Substitutions in a minibinder against the Lactobacillus toxin RelE

The target is the addiction module toxin RelE from Lactobacillus.

Target sequence: MCKKKLKFEMYERLNGHNEFYEYLNSLTVKEQAKLLSLIKQVELNGISVAVQQHWIGVIDSDIFKLRARFSNKRMRGLYFHVDDGKYVITHGFSKTTKKMPLRENKHAHDIRNEYYERKNYE

Starting binder sequence: MKERVFSIEPVILRVIEPLIEEIRDNGGNSEFEEVLLSFLRVVLRVRFRSSDAASDDDDDFRRAA

Predicted starting complex, target first:
């Protein structure tokens, strides 16, 4: 079975903020390396393996998460599927407690809506 | 009016040297060593793409590790 190359890219908002990039910059170099390596592992190994390994998960029908951890830092990147093998990361955050990420889910949807409004206009 | 999506590859390249410096300070942590190994596989592929025939051997190696 051929492995399909996957690609995760970061979205830059209309306001000029690349929120996932800003999140990465807020992390230590080891935390950055862990999250970036996790993303590359998903790209190289495919979705089926990524699900089995718990590298990704489902938020809802449109929004999914990248899951990385280093020490006590539980890192998340929310993303959505835009095309065959292509994914767009909306933003990142760290889970600090057991609280649900409802605010983050809504934010990912807002970003996804912006992405499609831009794309359809273009 | 163009799409504003950007590759993570430049960020990967930016963390190479600082990560190597962290190795010297934090050796012996197995979680860190796994991250390091994974990251080096990515880095080596990126750094060698112009001088090395890009290969998926790294992917098989990671599956075995």
């Amino acid at each position: 079975m051929c492995k399909k190359k996957l690609k995760f890219e970061m979205y830059e908002r209309l306001n000029g903020h690349n929120e996932f990039y800003e999140y990465l910059n807020s992390l230590t170099v080891k935390e950055q390396a862990k999250l970036l390596s996790l993303i590359k592992q998903v790209e190289l190994n495919g979705i089926s393996v990524a699900v089995q390994q718990h590298w990704i998960g489902v938020i809802d029908s449109d929004i999914f998460k990248l899951r990385a951890r280093f020490s006590n830092k539980r890192m998340r990147g929310l993303y959505f599927h835009v095309d065959d093998g292509k994914y767009v990361i909306t933003h990142g955050f760290s889970k600090t407690t057991k609280k649900m990420p409802l605010r983050e889910n809504k934010h990912a949807h807002d970003i996804r809506n912006e992405y499609y409004e831009r794309k359809n206009y273009e | 009016m163009k799409e504003r999506v950007f590759s993570i590859e430049p960020v990967i390249l930016r963390v190479i040297e600082p990560l190597i410096e962290e190795i010297r300070d934090n050796g012996g942590n197995s979680e860190f060593e796994e991250v390091l190994l994974s990251f080096l596989r990515v880095v080596l592929r990126v750094r060698f793409r112009s001088s090395d025939a890009a290969s998926d051997d790294d992917d098989d190696f990671r599956r075995a590790a």

Every structure and outcome here reflects how a computer model sees the interface, and none comes from an experiment.

The first mutant, F6K, leaves predicted binding about the same. F6 lies in the binder's N-terminal loop, where its backbone hydrogen-bonds to target M10 and its ring rests against target E12. Lysine keeps both interactions and adds a salt bridge to E12. The charge pairing brings no clear benefit, which suggests that the backbone matters more here than the side chain. The starting design stays in place.

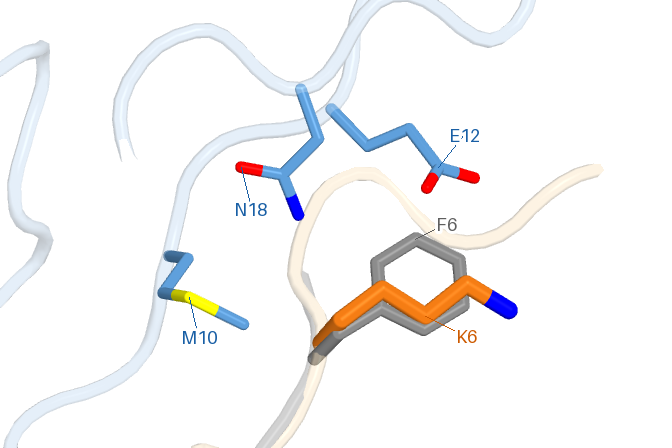
F6K near target M10, E12 and N18, with the old side chain in gray, the new one in orange and target residues in blue. Here and below, any dashes link polar atoms that lie close in one sampled model; a bond that most other predictions lack is treated as absent in the text.

R4K+V5T is also predicted to bind about as well as the start. In the same loop, R4 forms a salt bridge with target E12 and lies against the like-charged target R118. Lysine gives these up but keeps the backbone hydrogen bond to E12. Threonine, similar in shape to valine, still touches target E9, Y11 and V88 and adds a hydrogen bond to that E9. The changes may be harmless or may offset each other, and neither is kept.

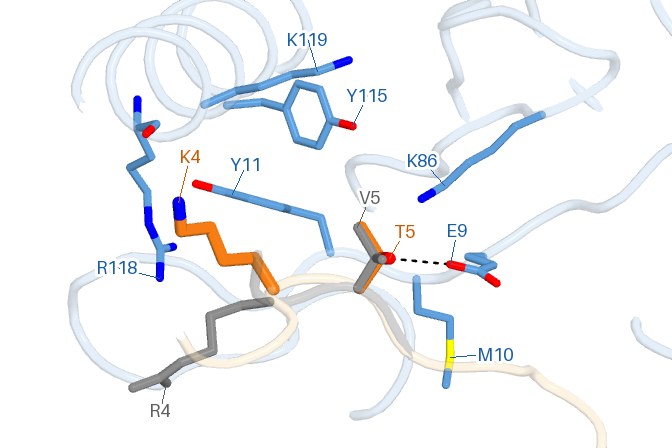
R4K+V5T among target E9, Y11, Y115 and R118.

I12F+S38Y is a poorer predicted binder and is dropped. I12, in the binder's first helix, sits against target L36 and K40. Phenylalanine reaches target S37 as well, but the binder shifts and its P18 leaves target V29. In the second helix, S38 only grazes target S37 and Q41, and tyrosine finds no lasting partner. Extra bulk may be the trouble, though either substitution could be responsible.

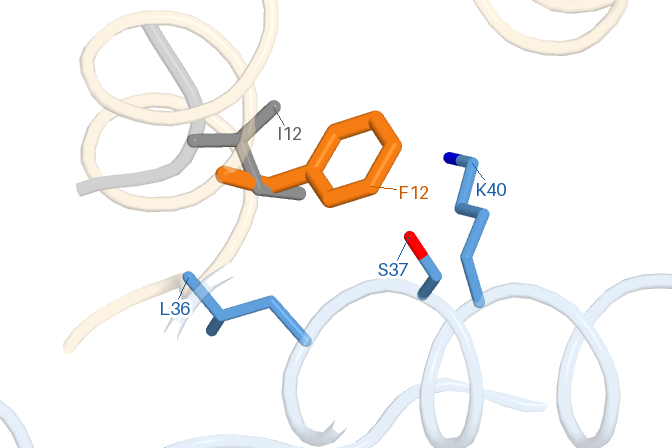
I12F beside target L36, S37 and K40.

R14H+L19I is predicted to weaken binding, so it is set aside. Both positions are in the first helix. R14 hydrogen-bonds to target N25, whereas the shorter histidine makes no stable contact. L19 rests on target K30 and A33, while isoleucine, which branches closer to the backbone, meets V29 instead as the binder moves. The two effects cannot be separated.

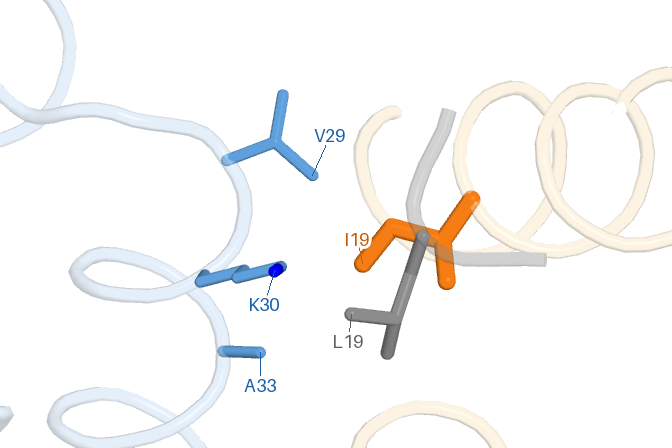
L19I with target V29, K30 and A33.

L19E is a much poorer predicted binder and is discarded. The model cannot place this mutant with confidence, so there are no new contacts to read. Glutamate might seem a natural partner for target K30, but leucine probably uses the hydrocarbon stem of that lysine and the methyl group of A33, a surface where a charge would be costly to bury.

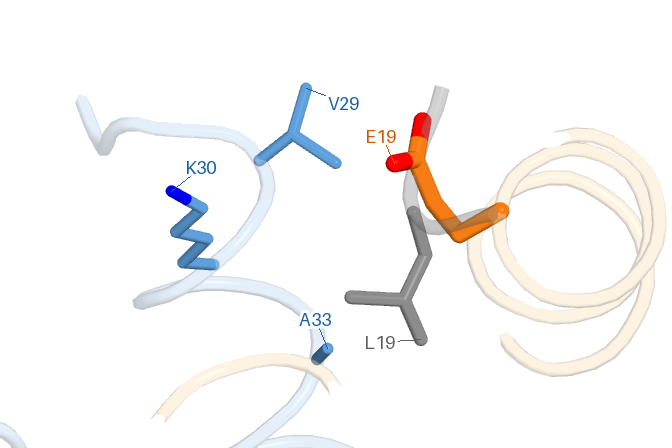
L19E with target V29, K30 and A33.

L19Y is predicted to weaken binding and is not kept. Tyrosine holds no consistent contact with the target, and in the shifted complex binder V11 loses target L36 and binder P18 loses target V29. Taken with the other substitutions at 19, this suggests a site that suits both the size and the nonpolar character of leucine.

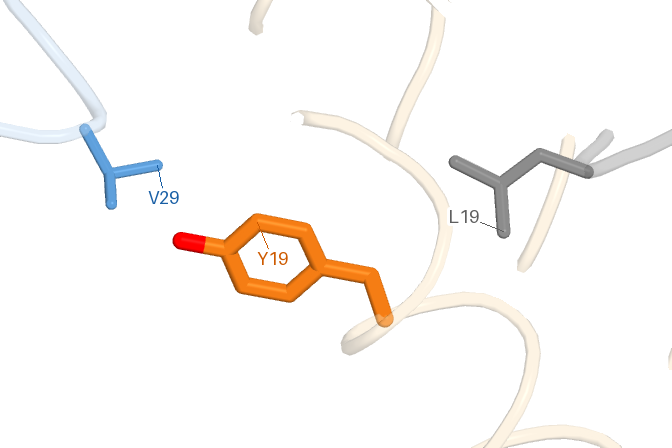
L19Y near target V29, with the old binder laid onto the new pose.

F32L is a much better predicted binder and becomes the best design so far. Leucine touches the same target residues as phenylalanine did from the second helix, K30 and F70, but the binder settles differently. Binder E3 now reaches target Y115 and K119, and the backbone of binder G27 hydrogen-bonds to target K30. A plausible reading is that the smaller hydrophobic side chain lets the whole binder seat better. The following mutants carry F32L.

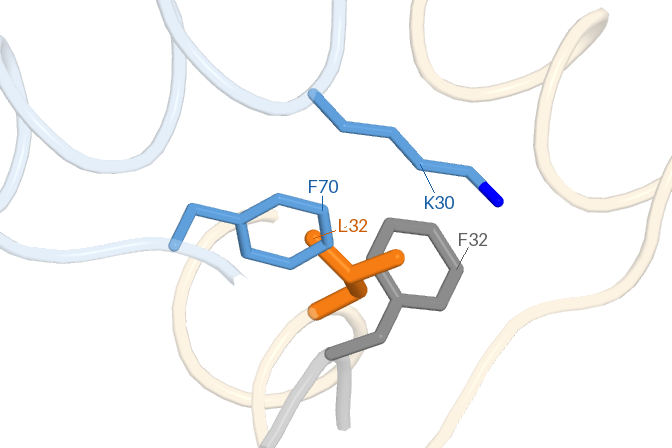
F32L with target K30 and F70.

E9Y makes little difference to predicted binding and is not adopted. Binder E9, near the start of the first helix, forms a salt bridge with target K40, and tyrosine replaces it with no lasting contact. The hydrogen bond from binder G27 also goes. The salt bridge therefore seems dispensable, perhaps because target E43 lies nearby and repels the glutamate.

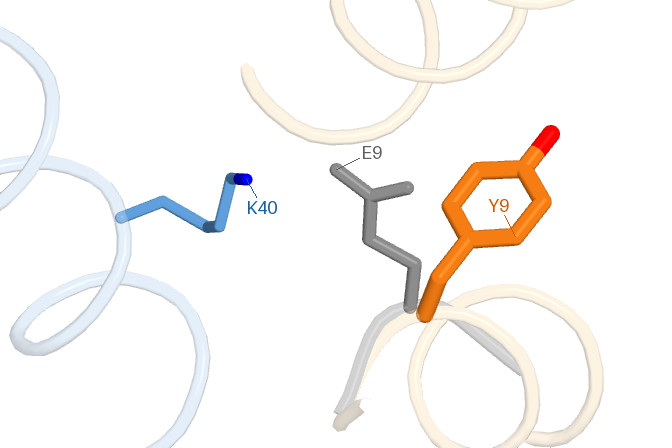
E9Y beside target K40.

R4M+D57Q is predicted to weaken binding greatly and is rejected. Methionine keeps the backbone hydrogen bond to target E12 and lies against target Y11, Y115 and R118, but cannot form arginine's salt bridge. The binder moves, and its E3 loses Y115 and K119. D57, in the binder's tail, only brushes target K3, and glutamine has no regular partner. Position 4 is the likelier cause, though it is not tested alone.

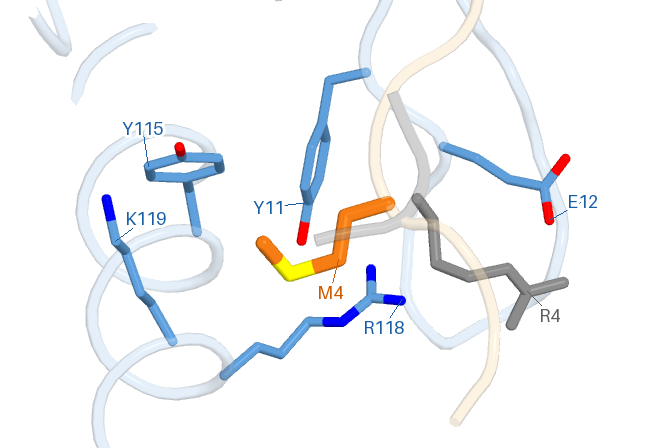
R4M among target Y11, E12, Y115, R118 and K119.

With V5I, predicted binding is essentially unchanged, and valine stays. Isoleucine keeps the contacts with target E9, Y11 and V88 and extends to Y115, while binder I8 loses target K40. This patch on the target's strands appears to accept a slightly larger branched side chain without rewarding it.

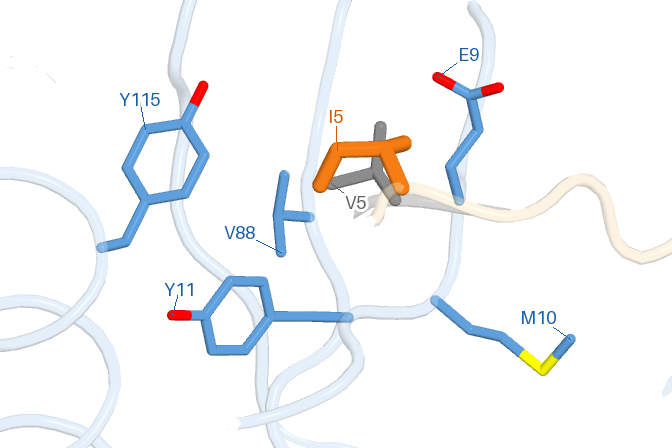
V5I against target E9, Y11, V88 and Y115.

E31W+S38H is a far poorer predicted binder and is dropped. In the best design so far, E31 of the second helix forms a salt bridge with target K34. Tryptophan trades this for contact with target F70, while histidine at 38 gains a hydrogen bond to target Q41. The binder shifts and its E3 comes away from target Y115 and K119, so the new contacts apparently do not repay what is lost.

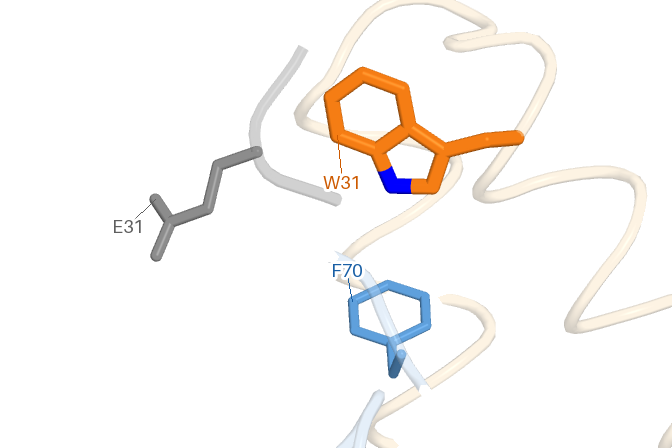
E31W near target F70, with the old binder laid onto the new pose.

E31Q alone is predicted to weaken binding sharply, and glutamate is retained. Glutamine is nearly the same size but uncharged, and it no longer holds target K34 or any other residue. The binder moves, with its L19 leaving target V29 and its E3 leaving target K119. This close comparison suggests that the negative charge at 31 helps position the second helix.

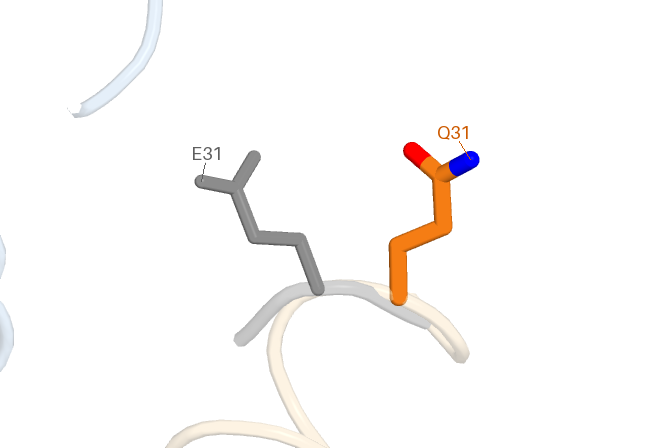
E31Q, with the old binder laid onto the new pose and no target residue near enough to draw.

E9R+I12T is a much poorer predicted binder and is not kept. Arginine puts a positive charge beside target K40, where glutamate made a salt bridge. The smaller, more polar threonine hardly reaches target L36 and loses K40, and the binder shifts. Since E9Y is tolerated, losing the salt bridge is unlikely to be the whole explanation. Repulsion, the weakened hydrophobic contact or both could account for it.

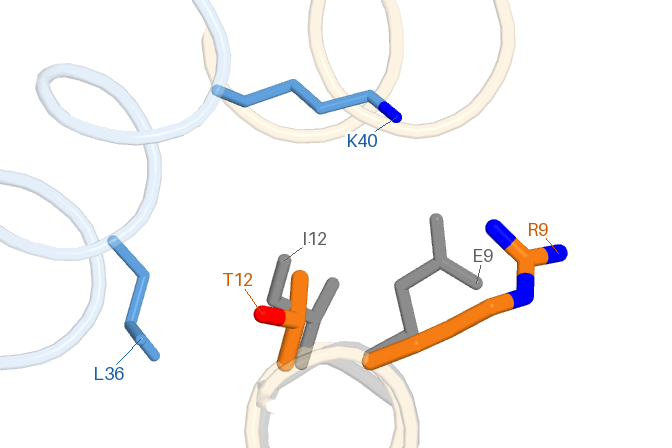
E9R+I12T with target L36 and K40.

E31D+L32V is predicted to weaken binding substantially and is discarded. Both side chains become shorter. Aspartate keeps the charge but not the bridge to target K34, and valine loses target F70 and only skims K30 as the binder moves. Reach may matter at both positions, although the pair does not show which matters more.

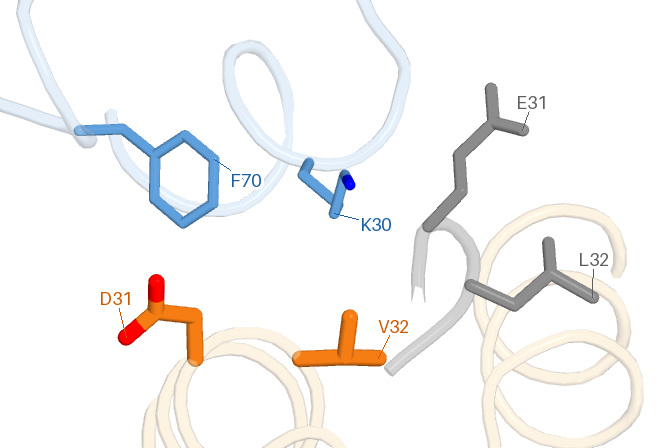
E31D+L32V near target K30 and F70, with the old binder laid onto the new pose.

V5M+S7H is a far poorer predicted binder and is set aside. Methionine touches the same target residues as valine, E9, Y11 and V88. Histidine hydrogen-bonds to target E9, which the serine in this loop only grazes. The local contacts do not explain the result, though the binder shifts and its E3 loses target Y115 and K119.

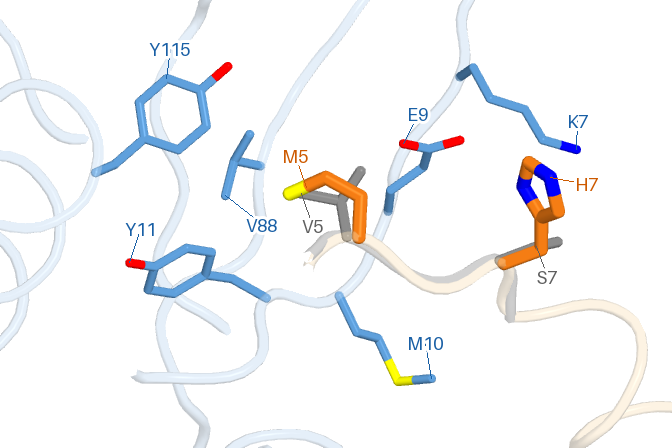
V5M+S7H among target K7, E9, Y11 and V88.

R4G+D58E is predicted to weaken binding by a large margin and is dropped. Glycine keeps the backbone hydrogen bond to target E12 but has no side chain to pair with it or lie against target R118, and the binder moves. Neither residue at 58, in the binder's tail, holds on to the target. With the lysine and methionine mutants, this hints that position 4 prefers a long, positive side chain, though none of the three changes it alone.

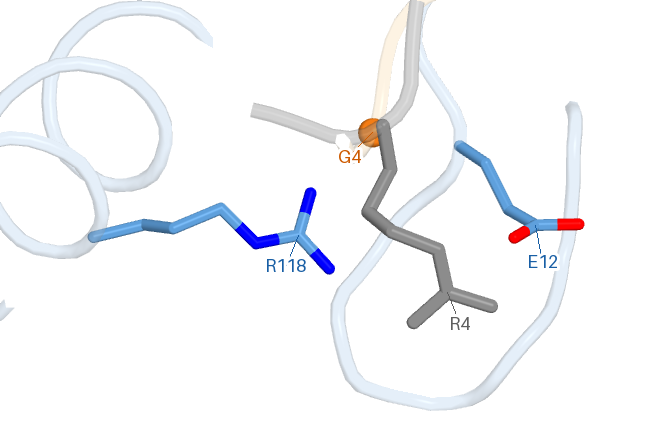
R4G with target E12 and R118.

R14V is a much poorer predicted binder, so arginine remains. In the best design so far, R14 hydrogen-bonds to target Y21. Valine is short, cannot make that bond and finds no other partner. The binder shifts and its I8 loses target L36. As histidine also loses touch here, a long hydrogen-bond donor seems to suit the site, and valine's low helix propensity may add to the cost.

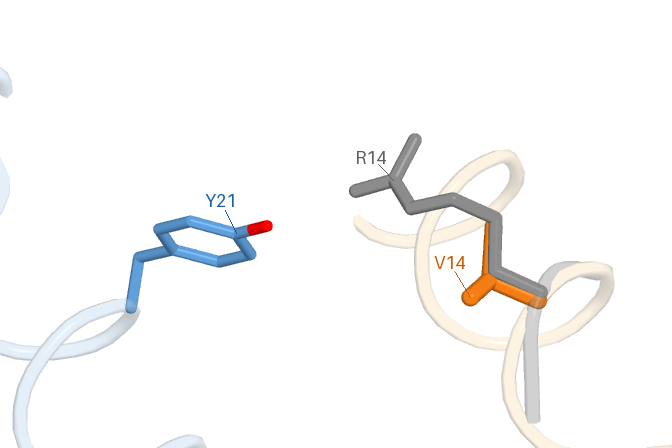
R14V near target Y21.

V5W+G27D is predicted to weaken binding markedly and is rejected. Tryptophan hydrogen-bonds to target E9 and touches Y115, but gives up Y11 and V88, perhaps because it is too large for valine's place. In the loop between the binder's helices, aspartate loses the backbone hydrogen bond from G27 to target K30. The binder shifts, and either substitution may be the cause.

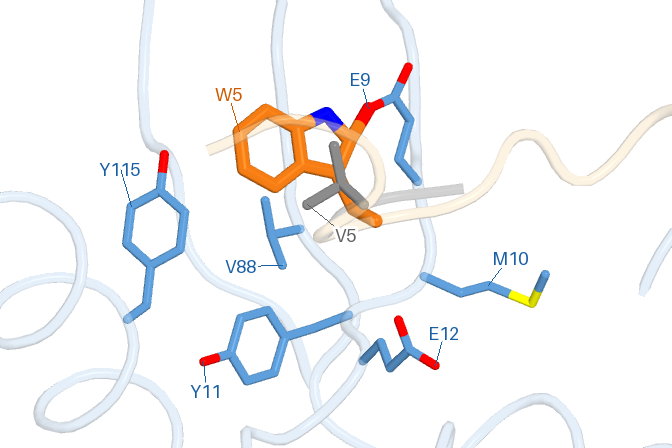
V5W among target E9, Y11, V88 and Y115.

S7L+F39L is a better predicted binder and becomes the best design so far. Leucine at 7 rests against target E9, where serine made only glancing contact. Leucine at 39, in the second helix, covers target A33, L36 and S37 as phenylalanine did. Binder E9 gains a salt bridge to target K7 and binder E31 gains contact with target F70, while the G27 hydrogen bond is lost. A closer fit is plausible, but neither substitution can be credited alone.

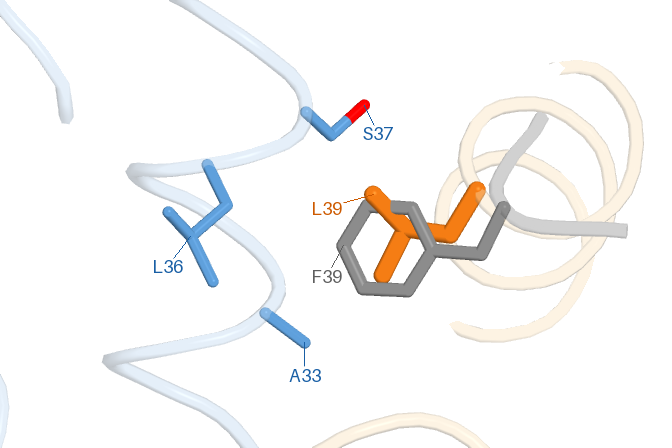
F39L against target A33, L36 and S37.

The best design overall is F32L+S7L+F39L, a much better predicted binder than the start, with a confidently modelled interface.

Final binder sequence: MKERVFLIEPVILRVIEPLIEEIRDNGGNSELEEVLLSLLRVVLRVRFRSSDAASDDDDDFRRAA

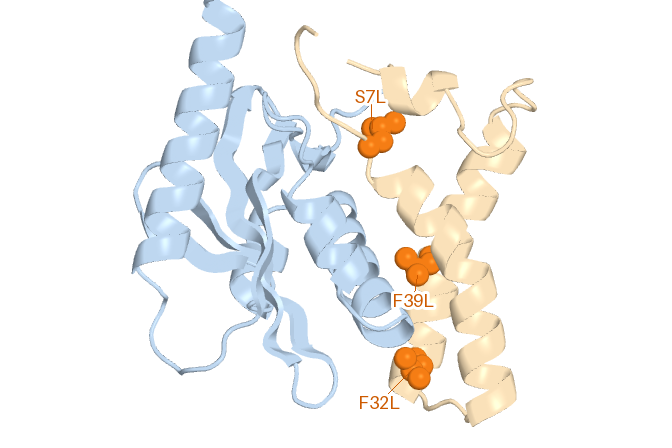
The final complex, with the target in pale blue, the binder in pale orange and the side chains that differ from the start as orange spheres.

The predictions favor a binder that covers the target helix running from V29 to K40 with medium-sized aliphatic side chains. Binder I8, V11, I12, V15, L19, V35 and L39 supply much of this surface, and L32 fits against target K30 and F70. Leucine at 32 is the clearest single gain, and leucine at 19 fares better than tyrosine or glutamate.

Along the target's strands, the predictions favor keeping the backbone hydrogen bonds from binder positions 4 and 6 to target E12 and M10. Position 5 suits a small branched residue against target Y11 and V88, while 6 tolerates lysine and 7 takes leucine. The best-supported polar side chains are binder E31, paired with target K34, and binder R14, hydrogen-bonded to target Y21. A positive residue at 4 also appears useful, whereas the glutamate at 9 is replaceable.

The predictions argue against putting a negative charge or a large ring at 19, neutralizing 31, or shortening 14. On the weaker evidence of paired substitutions, they also discourage bulky residues at 5, 12 and 38, a smaller side chain at 12 or 32, and a positive charge at 9 beside target K40. An added contact is no assurance of better predicted binding, since many poorer mutants gain one while the binder as a whole slips out of position.